Student: Which surface of the target, a DUF3081 family protein from Ferrimonas, does this antibody Fv cover?

Target: MRNQLDTRRLLQVYQKVCDLGVPGPQGYQFKGVLAWRDFDGYTLFLSDQVVTLTLLFHNRYQLDYPDGAALDQFLVRIEAVATAALTVKS

Starting antibody: VH: EVQLLESGPELVRLGASVKVSCKASGYTFTDFLMYWVKQSHGKSLEWIGYIFPLEGTTSYNQKFKGKATLTVDKSSSTAFMHLNSLTSEDSAVYYCARSENYGGRYAGMAYWGQGTSVTVSS VL: DIVMTQAAPSVPVTPGESVSISCRSSKSLDDDYGNTLLYWFLQRPGQSPQLLIYRVSNRASGVPDRFSGSGSGTAFTLRISKVEAEDVGVYYCMQGRDSPETFGGGTKLDVK

This is the structural model for those sequences.
């Protein structure tokens, strides 16, 4: 097994959700993507409530999902966040 | 207790449409995917697609695009599958099934409805 | 589409014996993310399918420990130790790796 997602881009997605998203009880949510971190601050999470991506130390990640269709939908959301334009006013 | 109660048997004519319902209870309807599965008589199971009730987003088996349309009504906690332009090949039992999250490990199709028999007559 | 093959359409068994049911896929079910999305379902006579095993070897809630799953890549096995009369039915494997999700043709467990 090997990682196929760019962890640097995933960190940028995490930051965009935190910057552009609305706060909630678990973290921030933007375009259907929820972002939060664990207690130690080194593990970051991105989720659409049916798929969870865990960002780990040293450019590693894990994905948990029920099937490929759910994963495909999640990856579309991740890309939508990654390409979302910042507002000119910010 | 998680329950998925599907609508009763349907006898419909060639070329007509049918709408199968799946009423969910015992859990938060919007938290889990709802899958739809076809079982033709004497054949295996076929995945039709799913809907995420929170957002209404869908994913379909390409074979069923144009045949099946999945929707939800959040206020009644009910999922629906609409089949159009019915042919004899659409005669089958149709199941709804809910995903599950086993302590952070996701699984599809963990809880199933009782099935709805659809019979298409000439 | 990934083709799921259950070569045995039926397997006879005597209560108290153990049995294995095989499933093969046309493509590795080991994904690039450390997941192997292979499911097992049981459909008892006149009933809806019931999830037994997810991710190759994890038992769903309420499934007795006499059911176990194993395998990787393209070859998978469901083992039922000490078969009971209630285990009668058709067992289906399913892959969740690629859309569309696909099922095997089923293996009937014929409990004598």
């Amino acid at each position: 097994m090997r990682n196929q997602l760019d962890t640097r881009r995933l960190l940028q997605v995490y930051q965009k959700v935190c910057d552009l998203g609305v706060p909630g009880p678990q973290g921030y949510q933007f375009k259907g993507v929820l972002a939060w971190r664990d207690f130690d601050g080194y593990t970051l999470f991105l989720s659409d409530q049916v798929v969870t991506l865990t960002l780990l130390f040293h450019n590693r990640y894990q994905l948990d999902y029920p099937d490929g269709a759910a994963l495909d939908q999640f990856l579309v959301r991740i890309e939508a966040v990654a390409t979302a334009a910042l507002t000119v006013k910010s | 207790e998680v329950q998925l109660l599907e609508s009763g048997p349907e006898l419909v004519r060639l070329g007509a449409s049918v709408k199968v319902s799946c009423k969910a209870s015992g859990y938060t309807f919007t938290d889990f995917l709802m899958y739809w599965v076809k079982q033709s008589h004497g054949k295996s199971l076929e995945w039709i697609g799913y809907i995420f009730p929170l957002e209404g987003t869908t994913s379909y088996n390409q074979k069923f695009k144009g045949k099946a349309t999945l929707t939800v009504d959040k206020s009644s906690s009910t999922a629906f599958m609409h089949l159009n332009s019915l042919t004899s090949e659409d005669s089958a039992v149709y199941y709804c099934a809910r995903s599950e999250n086993y302590g952070g490990r996701y699984a599809g199709m963990a809880y199933w409805g009782q099935g709805t028999s659809v019979t298409v007559s000439s | 589409d990934i083709v799921m093959t259950q070569a045995a359409p039926s397997v006879p068994v005597t209560p108290g014996e153990s049995v294995s049911i095989s499933c093969r896929s046309s493509k590795s079910l080991d994904d690039d993310y450390g997941n192997t999305l292979l499911y097992w379902f049981l459909q008892r006579p006149g009933q809806s399918p019931q999830l037994l095993i997810y991710r190759v070897s994890n038992r769903a809630s309420g499934v007795p420990d006499r059911f176990s799953g194993s395998g990787s890549g393209t070859a998978f096995t469901l083992r039922i130790s000490k078969v009971e009369a209630e285990d009668v039915g058709v067992y289906y494997c399913m892959q969740g790796r690629d859309s569309p999700e696909t099922f095997g043709g089923g293996t009937k467990l014929d409990v004598k």

Tutor: Mainly a strand, loop and helix running from Y61 to L71, plus the loop around V50. Acidic D64 and D67 lie there among hydrophobic side chains. Target residues have no prefix, while H: and L: mark the antibody's heavy and light chains, each numbered sequentially. Every structure and outcome we discuss is a computed prediction, with no laboratory measurement behind it.

Student: What happens with H:L54Y/H:N101T, in CDR-H2 and CDR-H3?

Tutor: That design is predicted to bind worse than the start. H:L54 only grazes Q49, and H:N101 has no consistent partner. The edited antibody cannot be placed reliably, so the contacts leave the decline unexplained.

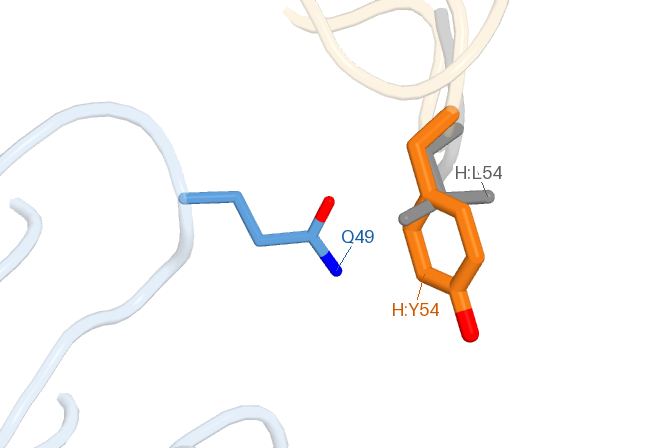
H:L54Y beside Q49, with the old side chain gray, the new one orange and the target blue. Dashes in these pictures mark polar contacts in a single prediction; a bond that most other predictions lack is treated as absent in the text.

Student: And H:R105H/L:D32H, in CDR-H3 and CDR-L1?

Tutor: It is far less likely to bind, by the model, and has no dependable pose. H:R105 forms a salt bridge with D64, which a mostly neutral histidine would probably lose. L:D32 only brushes R2 and N3, but its edit may contribute too.

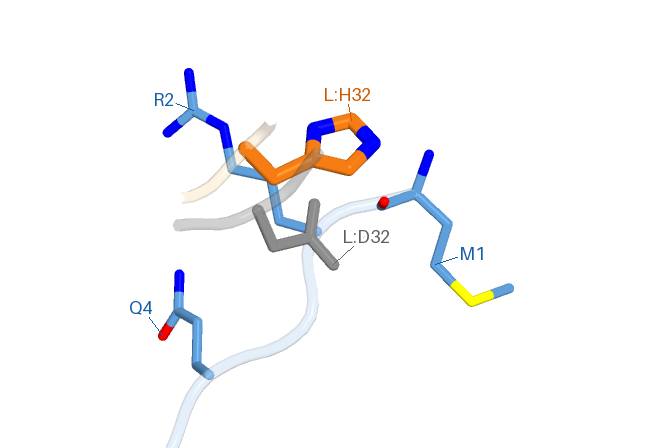
L:D32H with the target's M1, R2 and Q4.

Student: How about H:G108H/L:Y33L, in the same loops?

Tutor: The pair is predicted to diminish binding sharply. L:Y33 rests against Y61, L63, Y65 and L71, while H:G108 just reaches P66. Histidine might crowd the space glycine leaves, or leucine might cover less surface, but no trustworthy structure emerges to settle it.

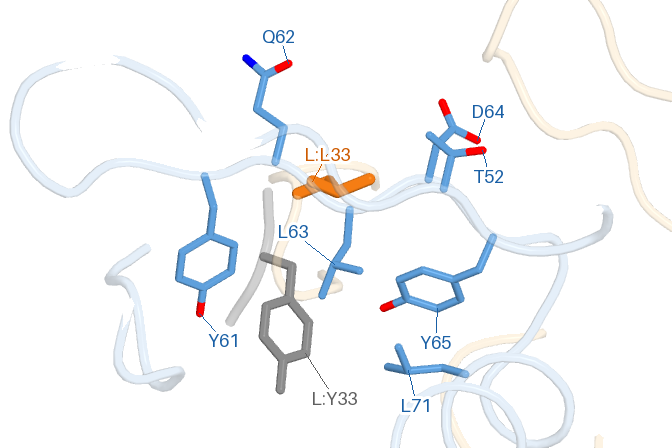
L:Y33L laid onto the earlier pose, near Y61, L63, Y65 and L71.

Student: What of H:Y106F/L:L37R, again in CDR-H3 and CDR-L1?

Tutor: It is predicted to bind worse, and its placement is uncertain. H:Y106 lies against V50, V51 and D64 through P66, and hydrogen-bonds to T52. L:L37 leans on Y65 and D67. Removing the hydroxyl, or putting a long charged side chain in leucine's place, could be responsible.

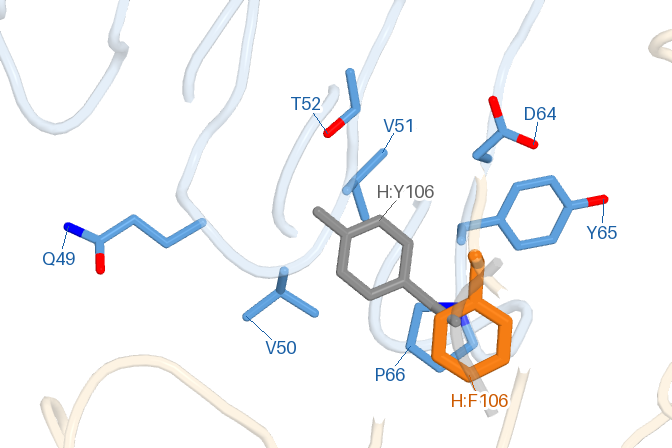
H:Y106F among V50, T52, D64, Y65 and P66.

Student: Suppose it is H:Y106W/L:R97Y, bringing in CDR-L3?

Tutor: Predicted binding is about unchanged, so the start remains the best design so far. Tryptophan keeps most of the packing and the backbone hydrogen bond to D64, and bonds to V50's backbone instead of T52. L:R97 skims G68, whereas L:Y97 engages M1 and R2. Elsewhere, H:Y50 loses its bond to A70, so gains and losses may cancel.

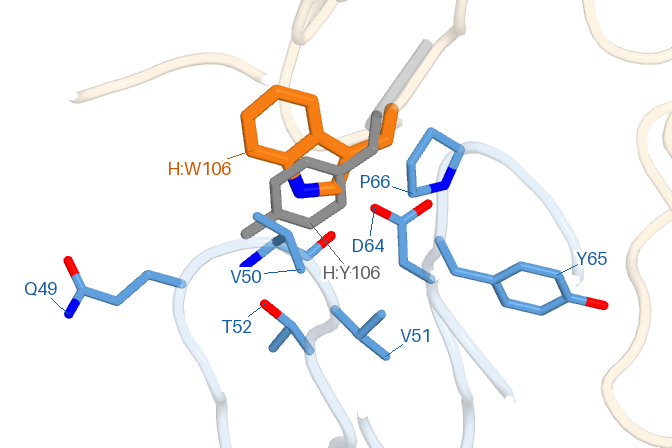
H:Y106W with V50, T52 and D64 through P66.

Student: What does H:R105K/L:R55G do, in CDR-H3 and CDR-L2?

Tutor: It is predicted to bind much worse. Both arginines form salt bridges with D64, and L:R55 also bonds to Y65's backbone. No reliable pose results, but glycine cannot supply those side-chain interactions, and lysine keeps the charge without arginine's geometry.

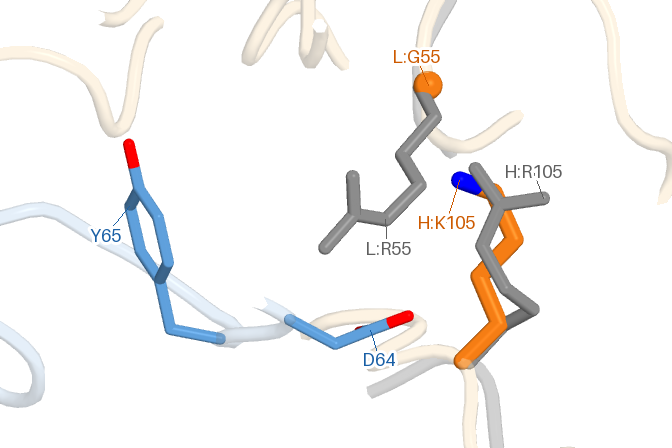
H:R105K/L:R55G laid onto the earlier pose, beside D64 and Y65.

Student: And H:E55Y/H:G104Y, in CDR-H2 and CDR-H3?

Tutor: By the model, this design is less likely to bind, and its new contacts are unclear. H:E55 gives up a salt bridge with R77, and a ring replaces tiny H:G104, which lightly touches D64. Either change could be the cost.

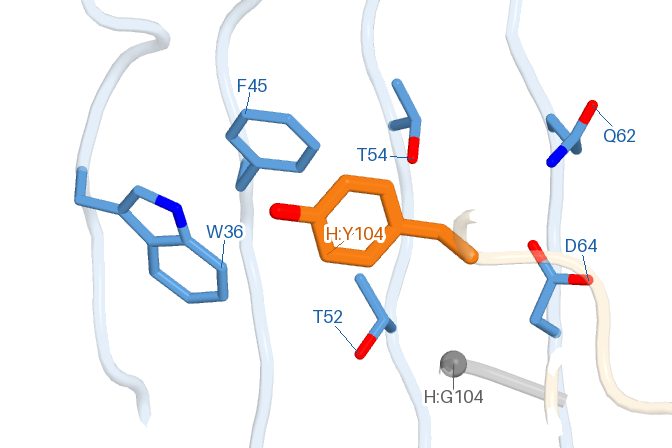
H:G104Y with W36, F45, Q62 and D64.

Student: How does H:F52Q/H:N101R fare, in those same loops?

Tutor: It is predicted to boost binding and becomes the best design so far. H:F52 contacts V50, while H:Q52 reaches Q49 too. H:R101 edges up to D64, where the asparagine has no steady contact. Positive charge may suit that spot, though H:R105 loses its own bridge to D64, and neither edit is tested alone.

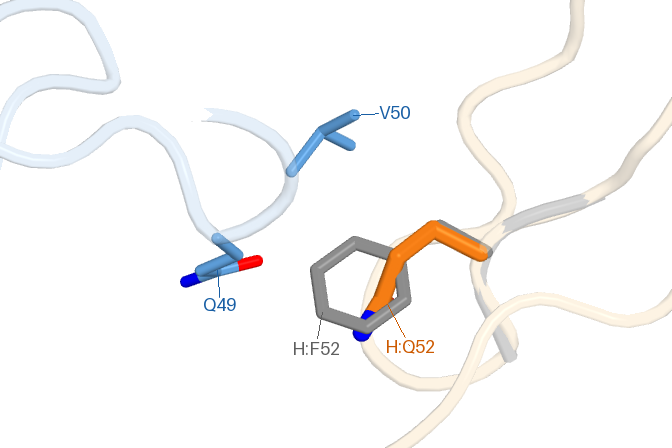
H:F52Q near Q49 and V50, with the old binder laid onto the new pose.

Student: Building on that, what about H:Y35E/L:L37E, in CDR-H1 and CDR-L1?

Tutor: Binding is predicted to diminish greatly, with no convincing pose. H:Y35 grazes P66, and L:L37 sits against Y65 and D67. Glutamates so near acidic D67 plausibly bring repulsion while sacrificing leucine's packing.

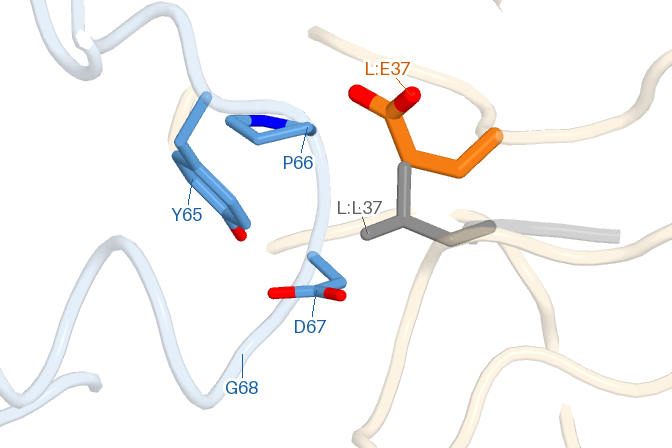
L:L37E beside Y65, P66, D67 and G68.

Student: And H:E55Y/L:Y33M, in CDR-H2 and CDR-L1?

Tutor: This design is predicted to bind far better, and both edits carry forward. H:E55, by now hydrogen-bonded to Q49, becomes a tyrosine that bonds to Q26 and lies against L34 and Q49. Nearby, H:T57 gains contacts with Q49 and V50. L:M33 touches L5, L63 and L71 just as L:Y33 does, perhaps fitting them more flexibly. Since H:E55Y also appears in an earlier setback, H:G104Y may be the problem there, although the background differs.

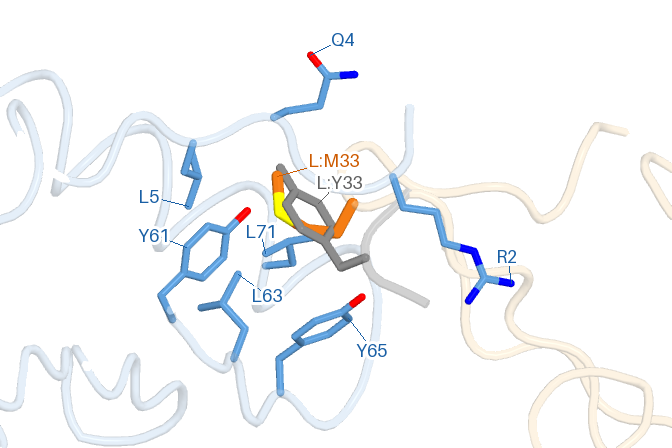
L:Y33M among L5, Y61, L63, Y65 and L71.

Student: What comes of L:D32S/L:N35A, both in CDR-L1?

Tutor: The model finds it more likely to bind, making it the best design so far. L:D32 sits near the similarly charged D72, and serine, touching that area only lightly, probably relieves the repulsion. Alanine gives up L:N35's hydrogen bond to Y65, evidently an affordable loss in this pairing.

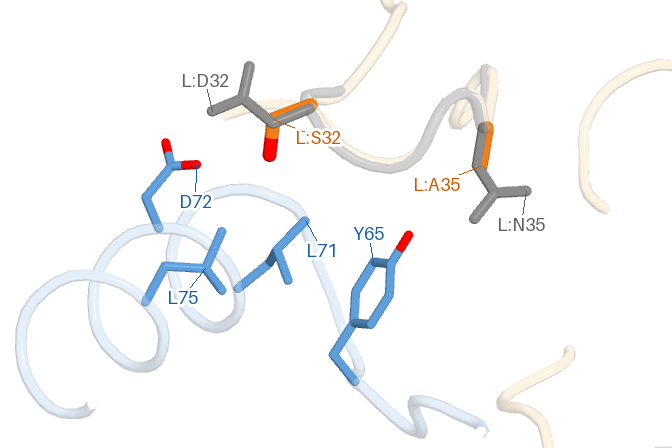
L:D32S/L:N35A with Y65, L71, D72 and L75.

Student: What if H:Y55E/L:S32D restores those starting residues?

Tutor: That is predicted to diminish binding severely. Glutamate loses the tyrosine's contacts with Q26 and L34 and scarcely reaches Q49, and H:T57 loses its bond to Q49. L:D32 now rests on M1, while neighboring L:D31 stops packing against Y65 and L71. This supports the earlier edits without separating their contributions.

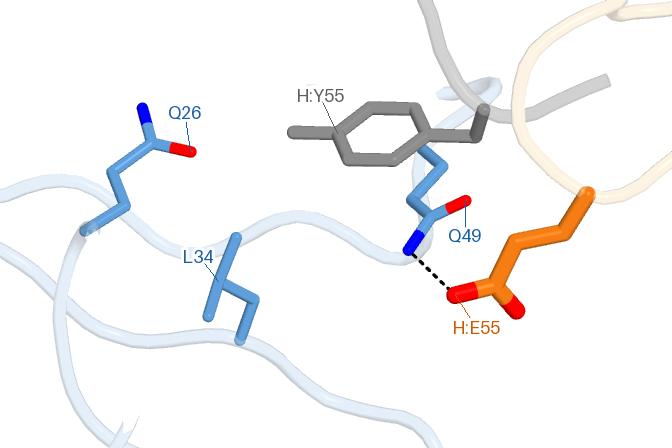
H:Y55E with Q26, L34 and Q49.

Student: How about H:R105K/L:D31F, in CDR-H3 and CDR-L1?

Tutor: It is predicted to bind far worse. L:D31 hydrogen-bonds to Y65, which a phenylalanine side chain cannot do. The ring settles against G68 and L71, and L:M33 loses L63 and L71, perhaps displaced. Lysine loses H:R105's light touch along Q62 to Y65, and H:Y106's backbone bond to D64 disappears.

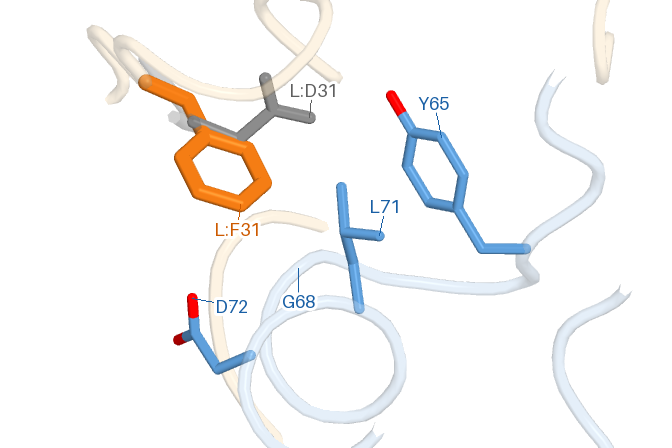
L:D31F near Y65, G68, L71 and D72.

Student: And H:R101K/L:M33L, in the same loops?

Tutor: It is predicted to bind about equally well, so neither edit is kept. Lysine preserves the salt bridge with D64. Leucine retains L5 and L71 but misses L63, while L:S32 gains a hydrogen bond to D72. Leucine's acceptability here casts suspicion on H:G108H in their earlier pairing, without proving it guilty.

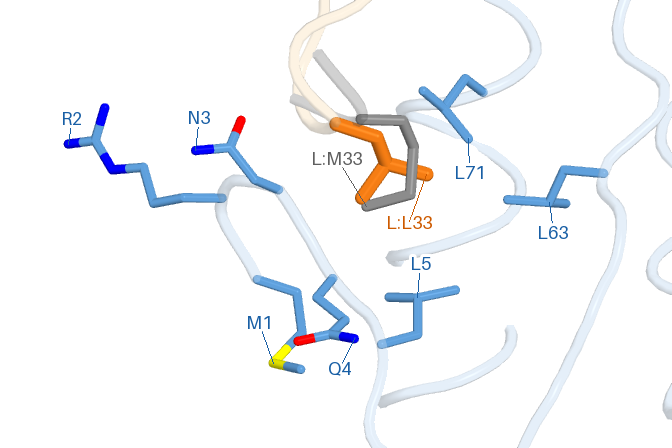
L:M33L beside L5, L63 and L71.

Student: What about H:Y50R/H:R105G, in CDR-H2 and CDR-H3?

Tutor: It is less likely to bind, by the model. H:R50 gains a salt bridge with D67 but forfeits the tyrosine's packing against V50 and P66. Glycine loses H:R105's faint contacts, and H:Y106's backbone bond to D64 goes again. Those losses seem to outweigh the new charge pair.

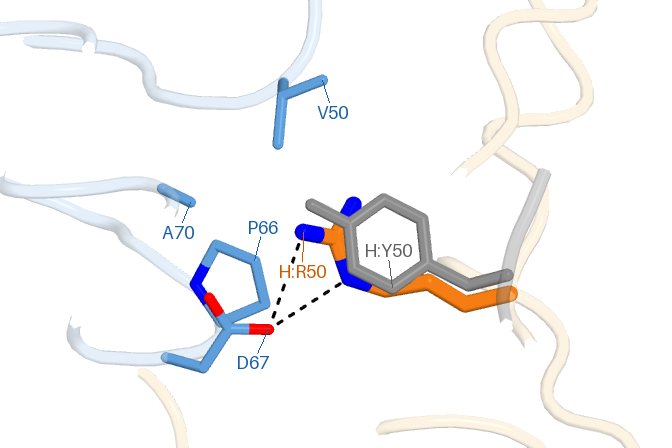
H:Y50R with V50, P66, D67 and A70.

Student: Which design is best overall?

Tutor: The one carrying H:F52Q/H:E55Y/H:N101R/L:D32S/L:Y33M/L:N35A. It is predicted to bind far better than the start, with a confidently modelled interface.

Its sequence: VH: EVQLLESGPELVRLGASVKVSCKASGYTFTDFLMYWVKQSHGKSLEWIGYIQPLYGTTSYNQKFKGKATLTVDKSSSTAFMHLNSLTSEDSAVYYCARSERYGGRYAGMAYWGQGTSVTVSS VL: DIVMTQAAPSVPVTPGESVSISCRSSKSLDDSMGATLLYWFLQRPGQSPQLLIYRVSNRASGVPDRFSGSGSGTAFTLRISKVEAEDVGVYYCMQGRDSPETFGGGTKLDVK

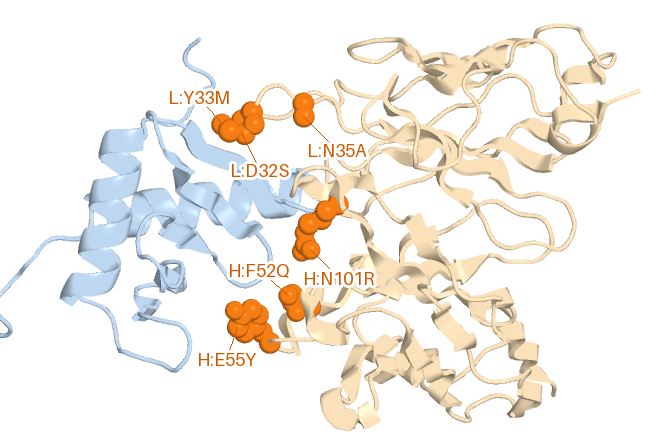
The whole final complex, with the target pale blue, the binder pale orange and side chains differing from the start as orange spheres.

Student: So what does this target want from a binder?

Tutor: The predictions favor hydrophobic packing with well-placed polar partners. That means tyrosines at H:50 against V50 and P66, at H:55 against Q26, L34 and Q49, and at H:106 against Y65 and P66, where tryptophan looks tolerable in the starting design. Methionine or leucine at L:33 suits the patch around L5 and L71.

They also favor arginine or lysine at H:101 for D64, L:D31 bonding to Y65, and a small neutral residue at L:32. In the best model, L:R97 pairs with D72, and backbone hydrogen bonds tie CDR-H3 to Q62 and D64, and CDR-L3 to G68 and A69.

They disfavor added acids near D67 or D72, and possibly bulk at H:G104 or H:G108. Every design replacing H:R105 or L:L37 is also predicted to bind worse. Because all the edits come in pairs, each preference at a single position remains an inference.